A tryptophan sat amid the helical surface that this nanobody was modelled against, with valine and leucine nearby and glutamates along one edge. The target was an HRDC domain-containing protein from Lactococcus formosensis. Every structure and outcome here was computed, with effects on binding inferred from modelled complexes rather than measured.

Target sequence: MNRGLLKMRRLSGGCFAFGLSGDGLAHLLNPKPLLAQPPEFSRADILRFEQELTLFEQLRVWRSHATRRLRERYLGLQVFEVATNFILKRIAHERPHTMEDLDDYGLSEEVLKNYGKEILELIHEAD

Starting nanobody: EVQLVESGGGVVQPGGSLRLSCVASRIIFRNHAMAWYRQTPGNQRDWLATIISERLKFYADSVKGRFTVSRDNAKNTVYLQMNSLRPEDTALYYCRDEVLDYWGQGTLVTVSS

The two are predicted to dock like this:
Amino acid sequence: MNRGLLKMRRLSGGCFAFGLSGDGLAHLLNPKPLLAQPPEFSRADILRFEQELTLFEQLRVWRSHATRRLRERYLGLQVFEVATNFILKRIAHERPHTMEDLDDYGLSEEVLKNYGKEILELIHEAD
Amino acid sequence: EVQLVESGGGVVQPGGSLRLSCVASRIIFRNHAMAWYRQTPGNQRDWLATIISERLKFYADSVKGRFTVSRDNAKNTVYLQMNSLRPEDTALYYCRDEVLDYWGQGTLVTVSS
Repeated sequence: MNRGLLKMRRLSGGCFAFGLSGDGLAHLLNPKPLLAQPPEFSRADILRFEQELTLFEQLRVWRSHATRRLRERYLGLQVFEVATNFILKRIAHERPHTMEDLDDYGLSEEVLKNYGKEILELIHEAD
Repeated sequence: EVQLVESGGGVVQPGGSLRLSCVASRIIFRNHAMAWYRQTPGNQRDWLATIISERLKFYADSVKGRFTVSRDNAKNTVYLQMNSLRPEDTALYYCRDEVLDYWGQGTLVTVSS
């Protein structure tokens, strides 16, 4: 049986990949080129886009686990309070490799202190 | 059309070990976060472990230190190594793709003397 969160995740698959603000993930769907000839993407470009999406999805699952652990102290904590989707998309695209680099993404000091190394491990393994 | 297939279940004595495998039947598995759950009759599925990457793993307290999750992306396979098994570990064990919300059919583990 699907949970409400998983059902929302399925319903938001397109929404998730392409939030209202538009970003690098939008090019995976090519919404702009549909009115003109789409640009050709090399196999390397396609691989990089797939790796970026994969890292973003890993970060979303990481965020769910981090949120669950933090709820032991912060009742009712939401996943976006740990890290917004925009923060995760930026991380997946830019791949900060140090805690110092990661500090610039708007994560709270508590998230960075307790979980920053987990984020960096995912980034390091994605490379 | 089952996309995830668990195997490796069976009957083992208390204190024994088993290794479960979960094979993805198509390429949706590479680098997806994968999880293991178990279920006894009349109860909800209990989360056991999640592997997000080869190194980033999470475990339920009830199995921490006894169970280890791992993956072999070249084979589209996730493993659950279960050591120091107890009768209360008797259950139907499922793997799950946490990104796509796909479940396998399960493999039965029975721990009895």

Numbering runs sequentially along each chain, not by an antibody scheme, and changes always refer to the binder. At the start, the binder's CDR2 lay across the target's Trp62, Val61 and Leu122 and reached its Glu118, Glu121 and Glu125. CDR1 met the target's Gln58, framework Trp47 rested on its His65 and Arg68, and CDR3 touched its Glu57. Each trial was compared with the working design, the best one so far.

## Trial 1: Arg55→Lys/Glu98→Gln

In CDR2, Arg55 lay against the target's Glu121 and Glu125, with a backbone hydrogen bond to the latter. Glu98 in CDR3 only grazed the target's Val61. The pair was predicted to diminish binding and gave no reliable pose. Lysine keeps the positive charge, so either arginine's broader head group mattered or losing Glu98 did the damage.

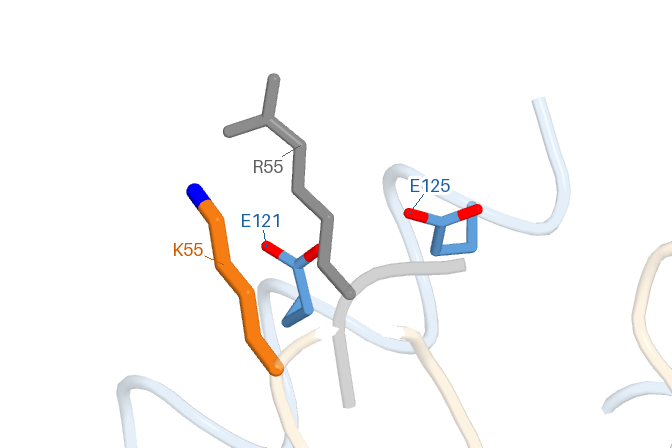
Arg55→Lys beside the target's Glu121 and Glu125, with the old side chain gray, the new one orange and target residues blue. Throughout, dashed lines are the polar contacts of just the one model drawn; the text counts only contacts that most of the models share.

## Trial 2: Asn31→Gly/Ala33→Pro

In CDR1, Asn31 touched the target's Thr54 and hydrogen-bonded through the backbone to its Gln58, while Ala33 rested on its Val61. Predicted affinity rose sharply, and this became the working design. Gly31 kept the hydrogen bond, and Pro33 covered both Gln58 and Val61. The proline ring probably added nonpolar surface while glycine let the loop settle, though neither change was tested alone.

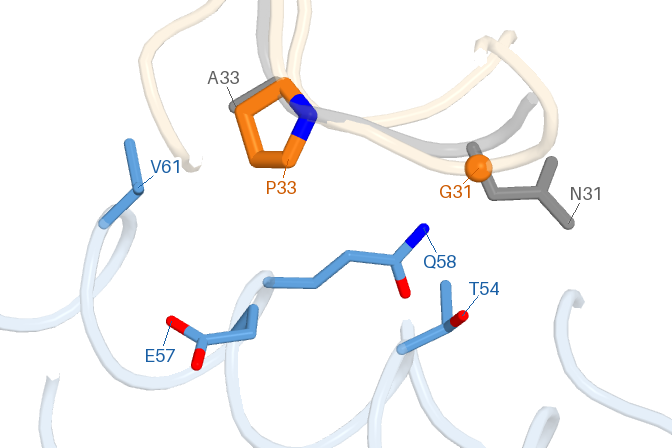
Asn31→Gly/Ala33→Pro with the target's Thr54, Glu57, Gln58 and Val61.

## Trial 3: Ser53→Lys

Ser53 in CDR2 hydrogen-bonded to the target's Glu125. With lysine, predicted affinity hardly moved, and serine stayed. Lys53 stretched along the target's Gln58, Leu122 and Glu125 and formed a salt bridge with its Asp127. Meanwhile, binder Ile52 lost its backbone hydrogen bond to Gln58 and binder Arg55 slipped off Glu121, so gains and losses may have cancelled.

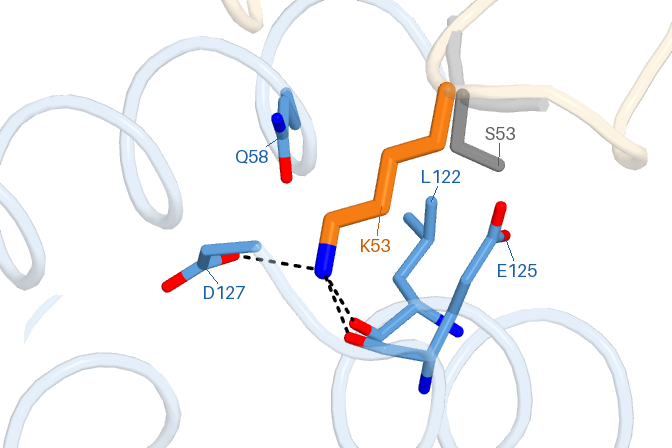
Ser53→Lys with the target's Gln58, Leu122, Glu125 and Asp127.

## Trial 4: Ile52→Phe

Ile52 sat centrally in CDR2, against the target's Gln58, Val61, Trp62 and Leu122. Phenylalanine was predicted to be harmful. The ring reached the target's His65 but left Gln58, and the pose shifted, costing binder Ser53 and Arg55 their hydrogen bonds to the target's Glu125. The ring was probably too bulky to fit without displacing the loop.

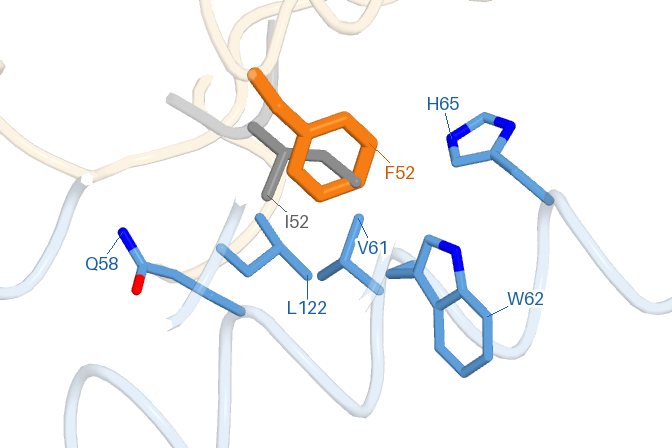
Ile52→Phe among the target's Gln58, Val61, Trp62, His65 and Leu122.

## Trial 5: Leu56→Val

Leu56 in CDR2 leaned on the target's Glu118 and Leu122. Shortening it was predicted to be harmless but no improvement, so leucine remained. Val56 traded Glu118 for the target's Glu121 and still touched Leu122, suggesting that a smaller aliphatic side chain could supply the same nonpolar contact.

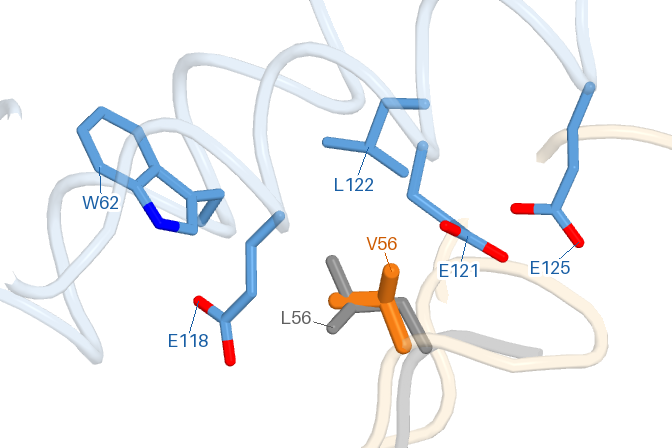
Leu56→Val near the target's Glu118, Glu121 and Leu122.

## Trial 6: Thr50→Trp/Glu54→Gln/Glu98→Asp/Leu100→Phe

In CDR2, Thr50 touched and hydrogen-bonded to the target's His65, and Glu54 brushed its Glu125. In CDR3, Glu98 skimmed the target's Val61, and Leu100 had no consistent partner. Predicted affinity fell steeply, with no dependable pose. Tryptophan crowding threonine's space is a plausible cause, but the other changes could have contributed.

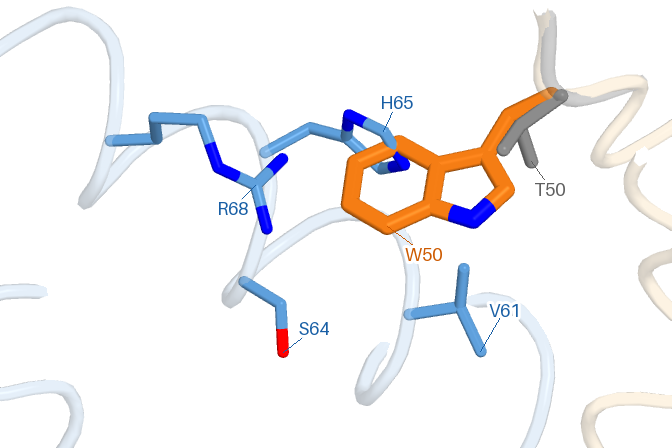
Thr50→Trp laid onto the working design's pose, near the target's Val61, Ser64, His65 and Arg68.

## Trial 7: Pro33→Val/Leu56→Asn

Pro33 covered the target's Gln58 and Val61, and Leu56 met its Glu118 and Leu122. Together these changes were predicted to diminish binding greatly, and no convincing complex emerged. Valine lacks proline's backbone constraint, and asparagine would put a polar amide against the target's leucine. Either could have been responsible.

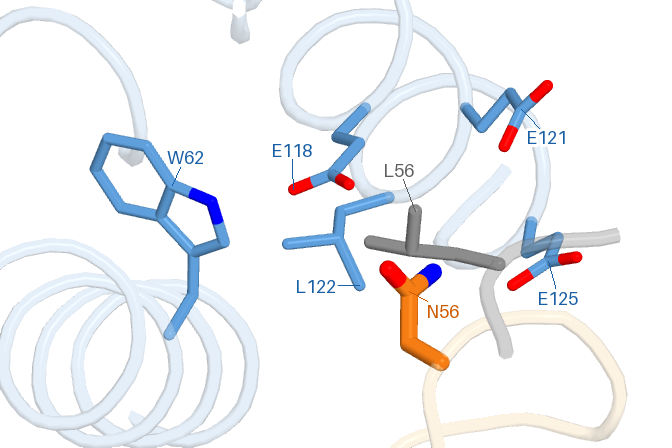
Leu56→Asn with the target's Trp62, Glu118 and Leu122.

## Trial 8: Gly31→Leu/Glu54→Gln/Arg55→Tyr/Leu56→Phe

Gly31 bonded through the backbone to the target's Gln58. Glu54 and Arg55 met its Glu125, Arg55 now also formed a salt bridge with its Glu121, and Leu56 lay on its Glu118 and Leu122. A large decrease in affinity was predicted, and the pose became uncertain. Added bulk and the missing positive charge were both suspects, with no way to separate them.

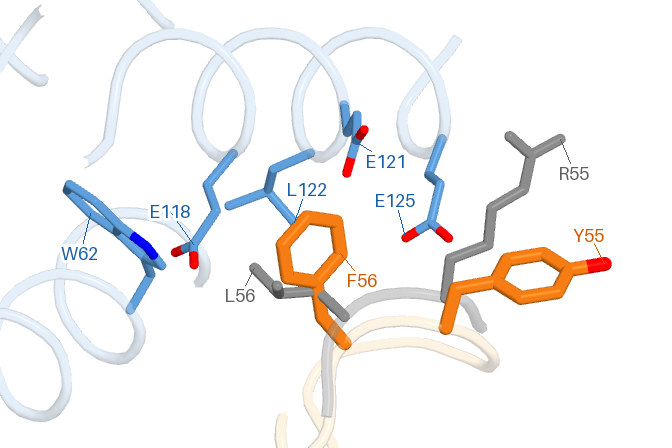
Arg55→Tyr/Leu56→Phe near the target's Glu118, Glu121, Leu122 and Glu125.

## Trial 9: Gly31→Asn/Leu56→Ile

This restored the original residue at position 31, where glycine bonded to the target's Gln58, and reshaped the side chain on its Glu118 and Leu122. Predicted affinity decreased. Asn31 kept the backbone bond and Ile56 added the target's Glu121, while binder Phe58 lost Glu118. These small differences did not clearly explain the decline.

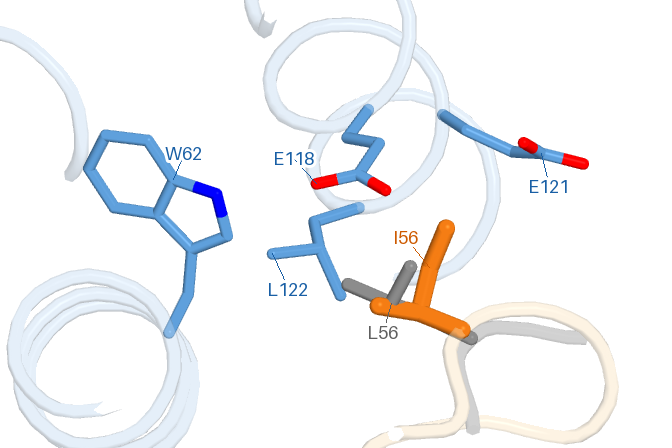
Leu56→Ile beside the target's Glu118, Glu121 and Leu122.

## Trial 10: Thr50→Val/Leu56→Ile

Thr50 offered a hydroxyl to the target's His65, and Leu56 touched its Glu118 and Leu122. Predicted binding was essentially unchanged, and neither change was kept. Val50 stayed against His65 without the hydrogen bond, so a similar shape seemed sufficient. Ile56 again added the target's Glu121. Its apparent tolerance here pointed toward Asn31 as the liability in trial 9, without proving it.

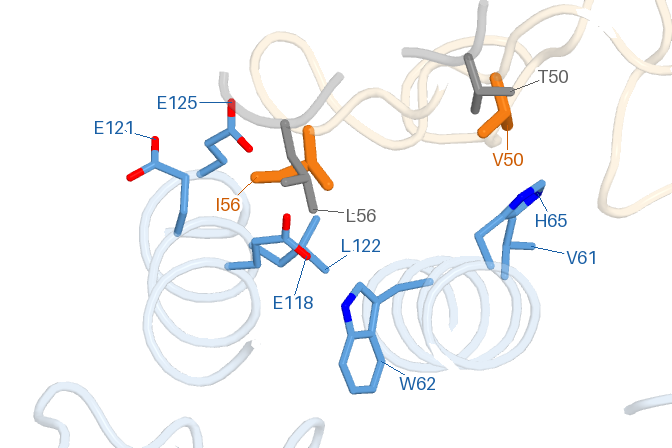
Thr50→Val/Leu56→Ile with the target's His65, Glu118, Glu121 and Leu122.

## Trial 11: Arg55→Ile

Arg55 spanned the target's Glu121 and Glu125, forming a salt bridge with the former. Isoleucine was predicted to diminish binding. It retained the packing and backbone bond at Glu125 but lost Glu121, and binder Ile52 lost its hydrogen bond to the target's Gln58. This acidic edge apparently suited arginine's combination of reach and charge.

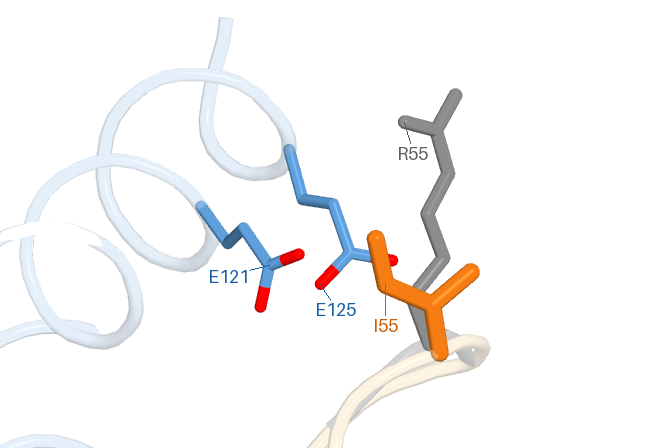
Arg55→Ile facing the target's Glu121 and Glu125.

## Trial 12: Gly31→Ser/Ile52→Leu/Arg55→Tyr/Leu56→Arg

These residues held much of the site: Gly31 at the target's Gln58, Ile52 around its Trp62, Arg55 at its Glu121 and Glu125, and Leu56 at its Leu122. The set was predicted to be very harmful, and the nanobody docked elsewhere. Ser31 met the target's Glu50, Leu52 its Phe41 and Phe49, Tyr55 its His93, and Arg56 its Asp45. The move probably reflected a lost fit at the original site.

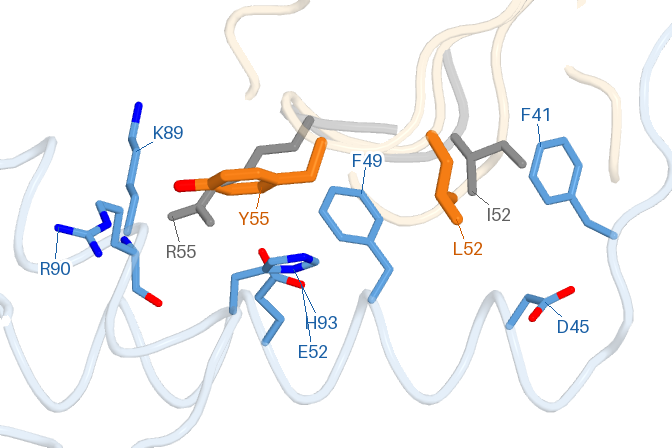
Ile52→Leu/Arg55→Tyr with the old binder laid onto the new pose, near the target's Phe41, Phe49, Arg90 and His93.

## Trial 13: Phe58→Leu

The binder's Phe58, at the far end of CDR2, lay against the target's His65, Arg69 and Glu118. Leucine was predicted to boost binding and joined the working design. It touched only His65, but binder Glu98 gained a hydrogen bond to that histidine, and binder Glu54 gained a backbone bond to the target's Glu125. The smaller side chain may have let the surrounding loops seat better.

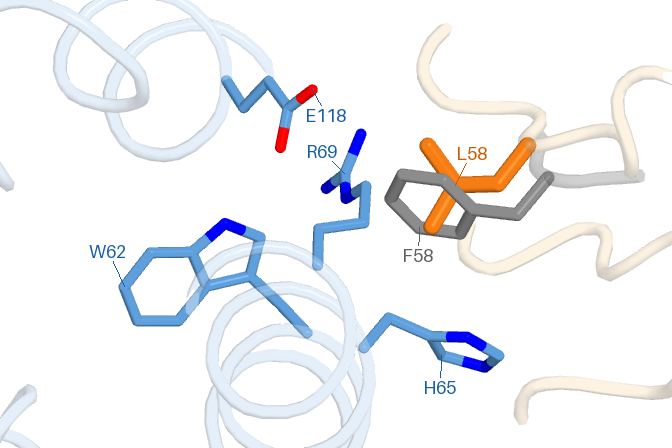
Phe58→Leu with the target's Trp62, His65, Arg69 and Glu118.

## Trial 14: Thr50→Glu/Ser53→Lys

Thr50 hydrogen-bonded to the target's His65, and Ser53 to its Glu125. Predicted affinity fell a long way, leaving no trustworthy pose. Lys53 had been tolerated before, albeit alongside binder Phe58, so suspicion fell on Glu50. A longer, charged side chain may have fitted poorly where compact threonine and valine had served.

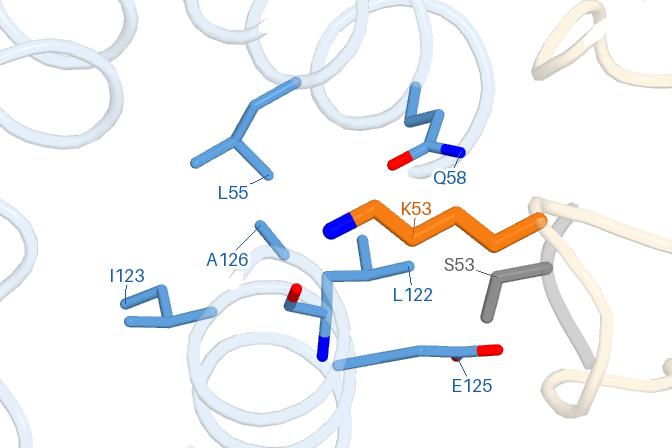
Ser53→Lys laid onto the working design's pose, near the target's Gln58, Leu122 and Glu125.

## Trial 15: Ile28→Ser

Ile28 in CDR1 had no lasting contact with the target. The change was predicted to be neutral and was not kept. Serine made no steady contact either, consistent with a position outside the interface.

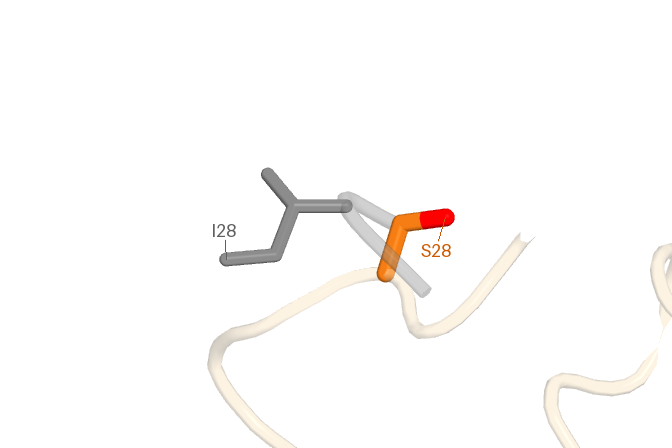
Ile28→Ser, with no target residue close enough to draw.

## Trial 16: Ser53→Asn/Arg55→Leu

Ser53 hydrogen-bonded to the target's Glu125, which Arg55 also held through packing and a backbone bond. Predicted affinity decreased. Asn53 lay against the target's Leu122 and Glu125, and Leu55 against its Glu121, His124 and Glu125, but both hydrogen bonds disappeared. Broader packing apparently could not replace polar interactions along this acidic edge.

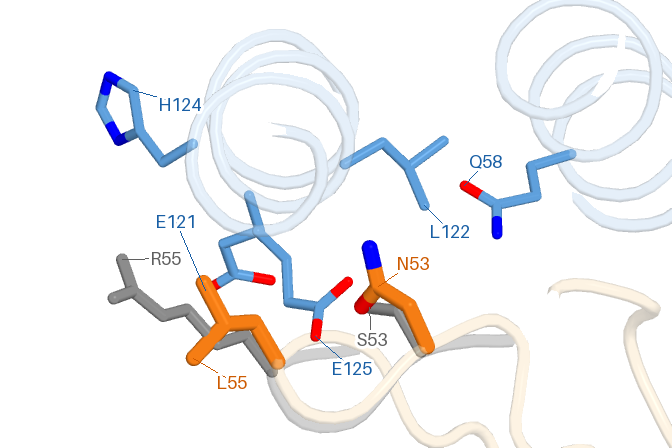
Ser53→Asn/Arg55→Leu with the target's Glu121, Leu122, His124 and Glu125.

## Trial 17: Leu100→Asp

Leu100 in CDR3 had no regular partner on the target. Aspartate left predicted affinity about level and was not adopted. It also stayed out of steady contact, which probably explained why such different chemistry mattered so little.

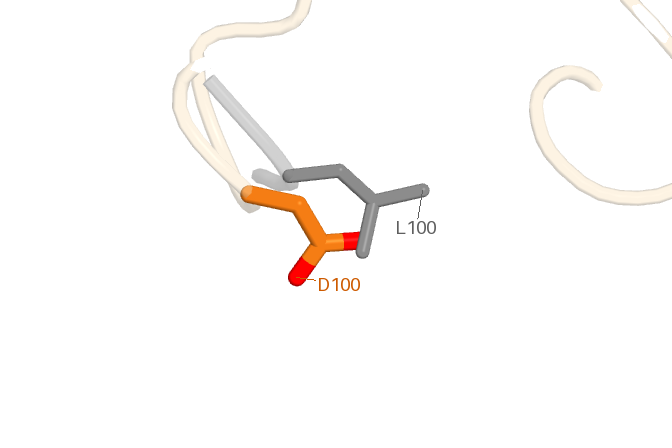
Leu100→Asp, with no target residue near enough to show.

## Trial 18: Ile28→Ser/Phe29→Val/His32→Arg/Leu100→Asp

None of these residues, three in CDR1 and one in CDR3, consistently touched the target. The combination was predicted to be helpful, and all four changes entered the working design. The replacements made no steady contacts either, but binder Val99 gained a backbone hydrogen bond to the target's Arg60. Binder Lys64 also approached the target's like-charged Arg69. Ser28 and Asp100 had each been neutral alone, so Val29, Arg32 or the combination may have acted indirectly through loop shape.

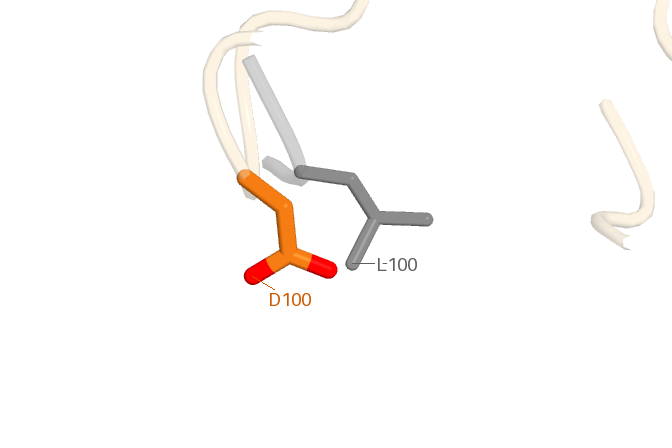
Leu100→Asp from this set, with no target residue within drawing range.

## Trial 19: Ile52→Phe/Ser53→Asp/Arg55→Tyr/Leu58→Phe

Within CDR2, Ile52 sat against the target's Trp62 and its neighbours, Ser53 and Arg55 held its Glu125, Arg55 paired with its Glu121, and Leu58 touched its His65. Predicted affinity fell heavily, and no credible pose remained. Phenylalanine had already been the poorer choice at both 52 and 58. Aspartate beside Glu125 and the loss of arginine probably compounded the problem.

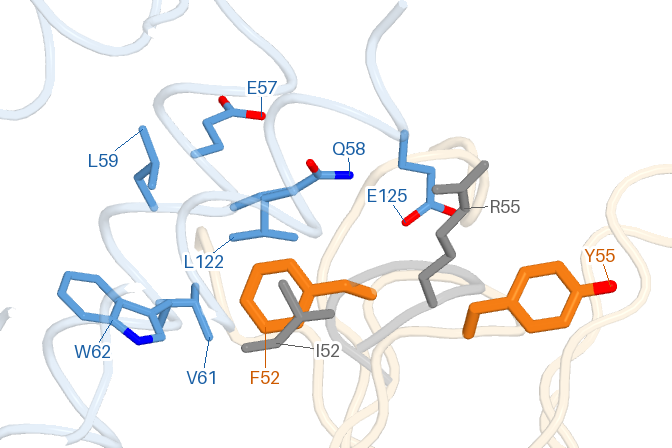
Ile52→Phe/Arg55→Tyr laid onto the working design's pose, near the target's Gln58, Val61, Trp62, Leu122 and Glu125.

The best design overall came from trial 18, with a confidently modelled interface and predicted binding far better than at the start. It carried Ile28→Ser/Phe29→Val/Asn31→Gly/His32→Arg/Ala33→Pro/Phe58→Leu/Leu100→Asp.

Final nanobody: EVQLVESGGGVVQPGGSLRLSCVASRISVRGRPMAWYRQTPGNQRDWLATIISERLKLYADSVKGRFTVSRDNAKNTVYLQMNSLRPEDTALYYCRDEVDDYWGQGTLVTVSS

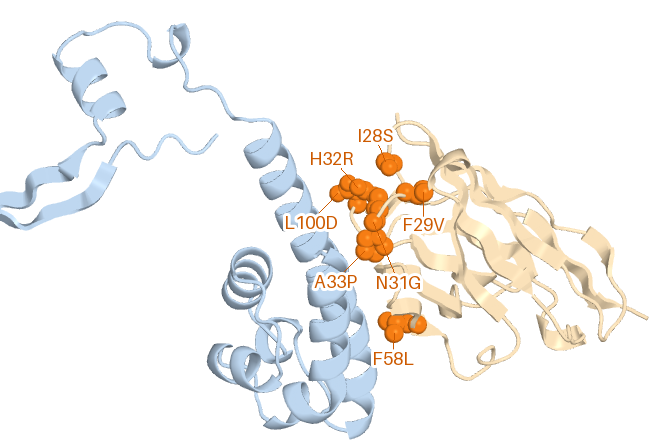
The whole final complex, with the target pale blue, the binder pale orange and side chains that differ from the start as orange spheres.

On this target, the predictions favored modest side chains over the nonpolar centre. That meant binder Ile52 against the target's Val61, Trp62 and Leu122, an aliphatic residue at binder position 56 on Leu122, and the binder's Gly31 and Pro33 together at the target's Gln58 and Val61. Around the target's His65, they favored compact threonine or valine at binder position 50 and leucine over phenylalanine at 58, with binder Trp47 and Glu98 retained alongside.

At the target's Glu121 and Glu125, the predictions favored arginine at binder position 55 and a hydrogen-bond donor such as serine at 53. Every variant lacking that arginine fared worse, though only the isoleucine change isolated it. The things to avoid were extra aromatic bulk in CDR2 and, less certainly, acidic residues at 50 or 53 and polar ones at 56. More contacts did not reliably raise predicted affinity, and changes that left the CDR2 hydrogen bonds and seating intact generally did best.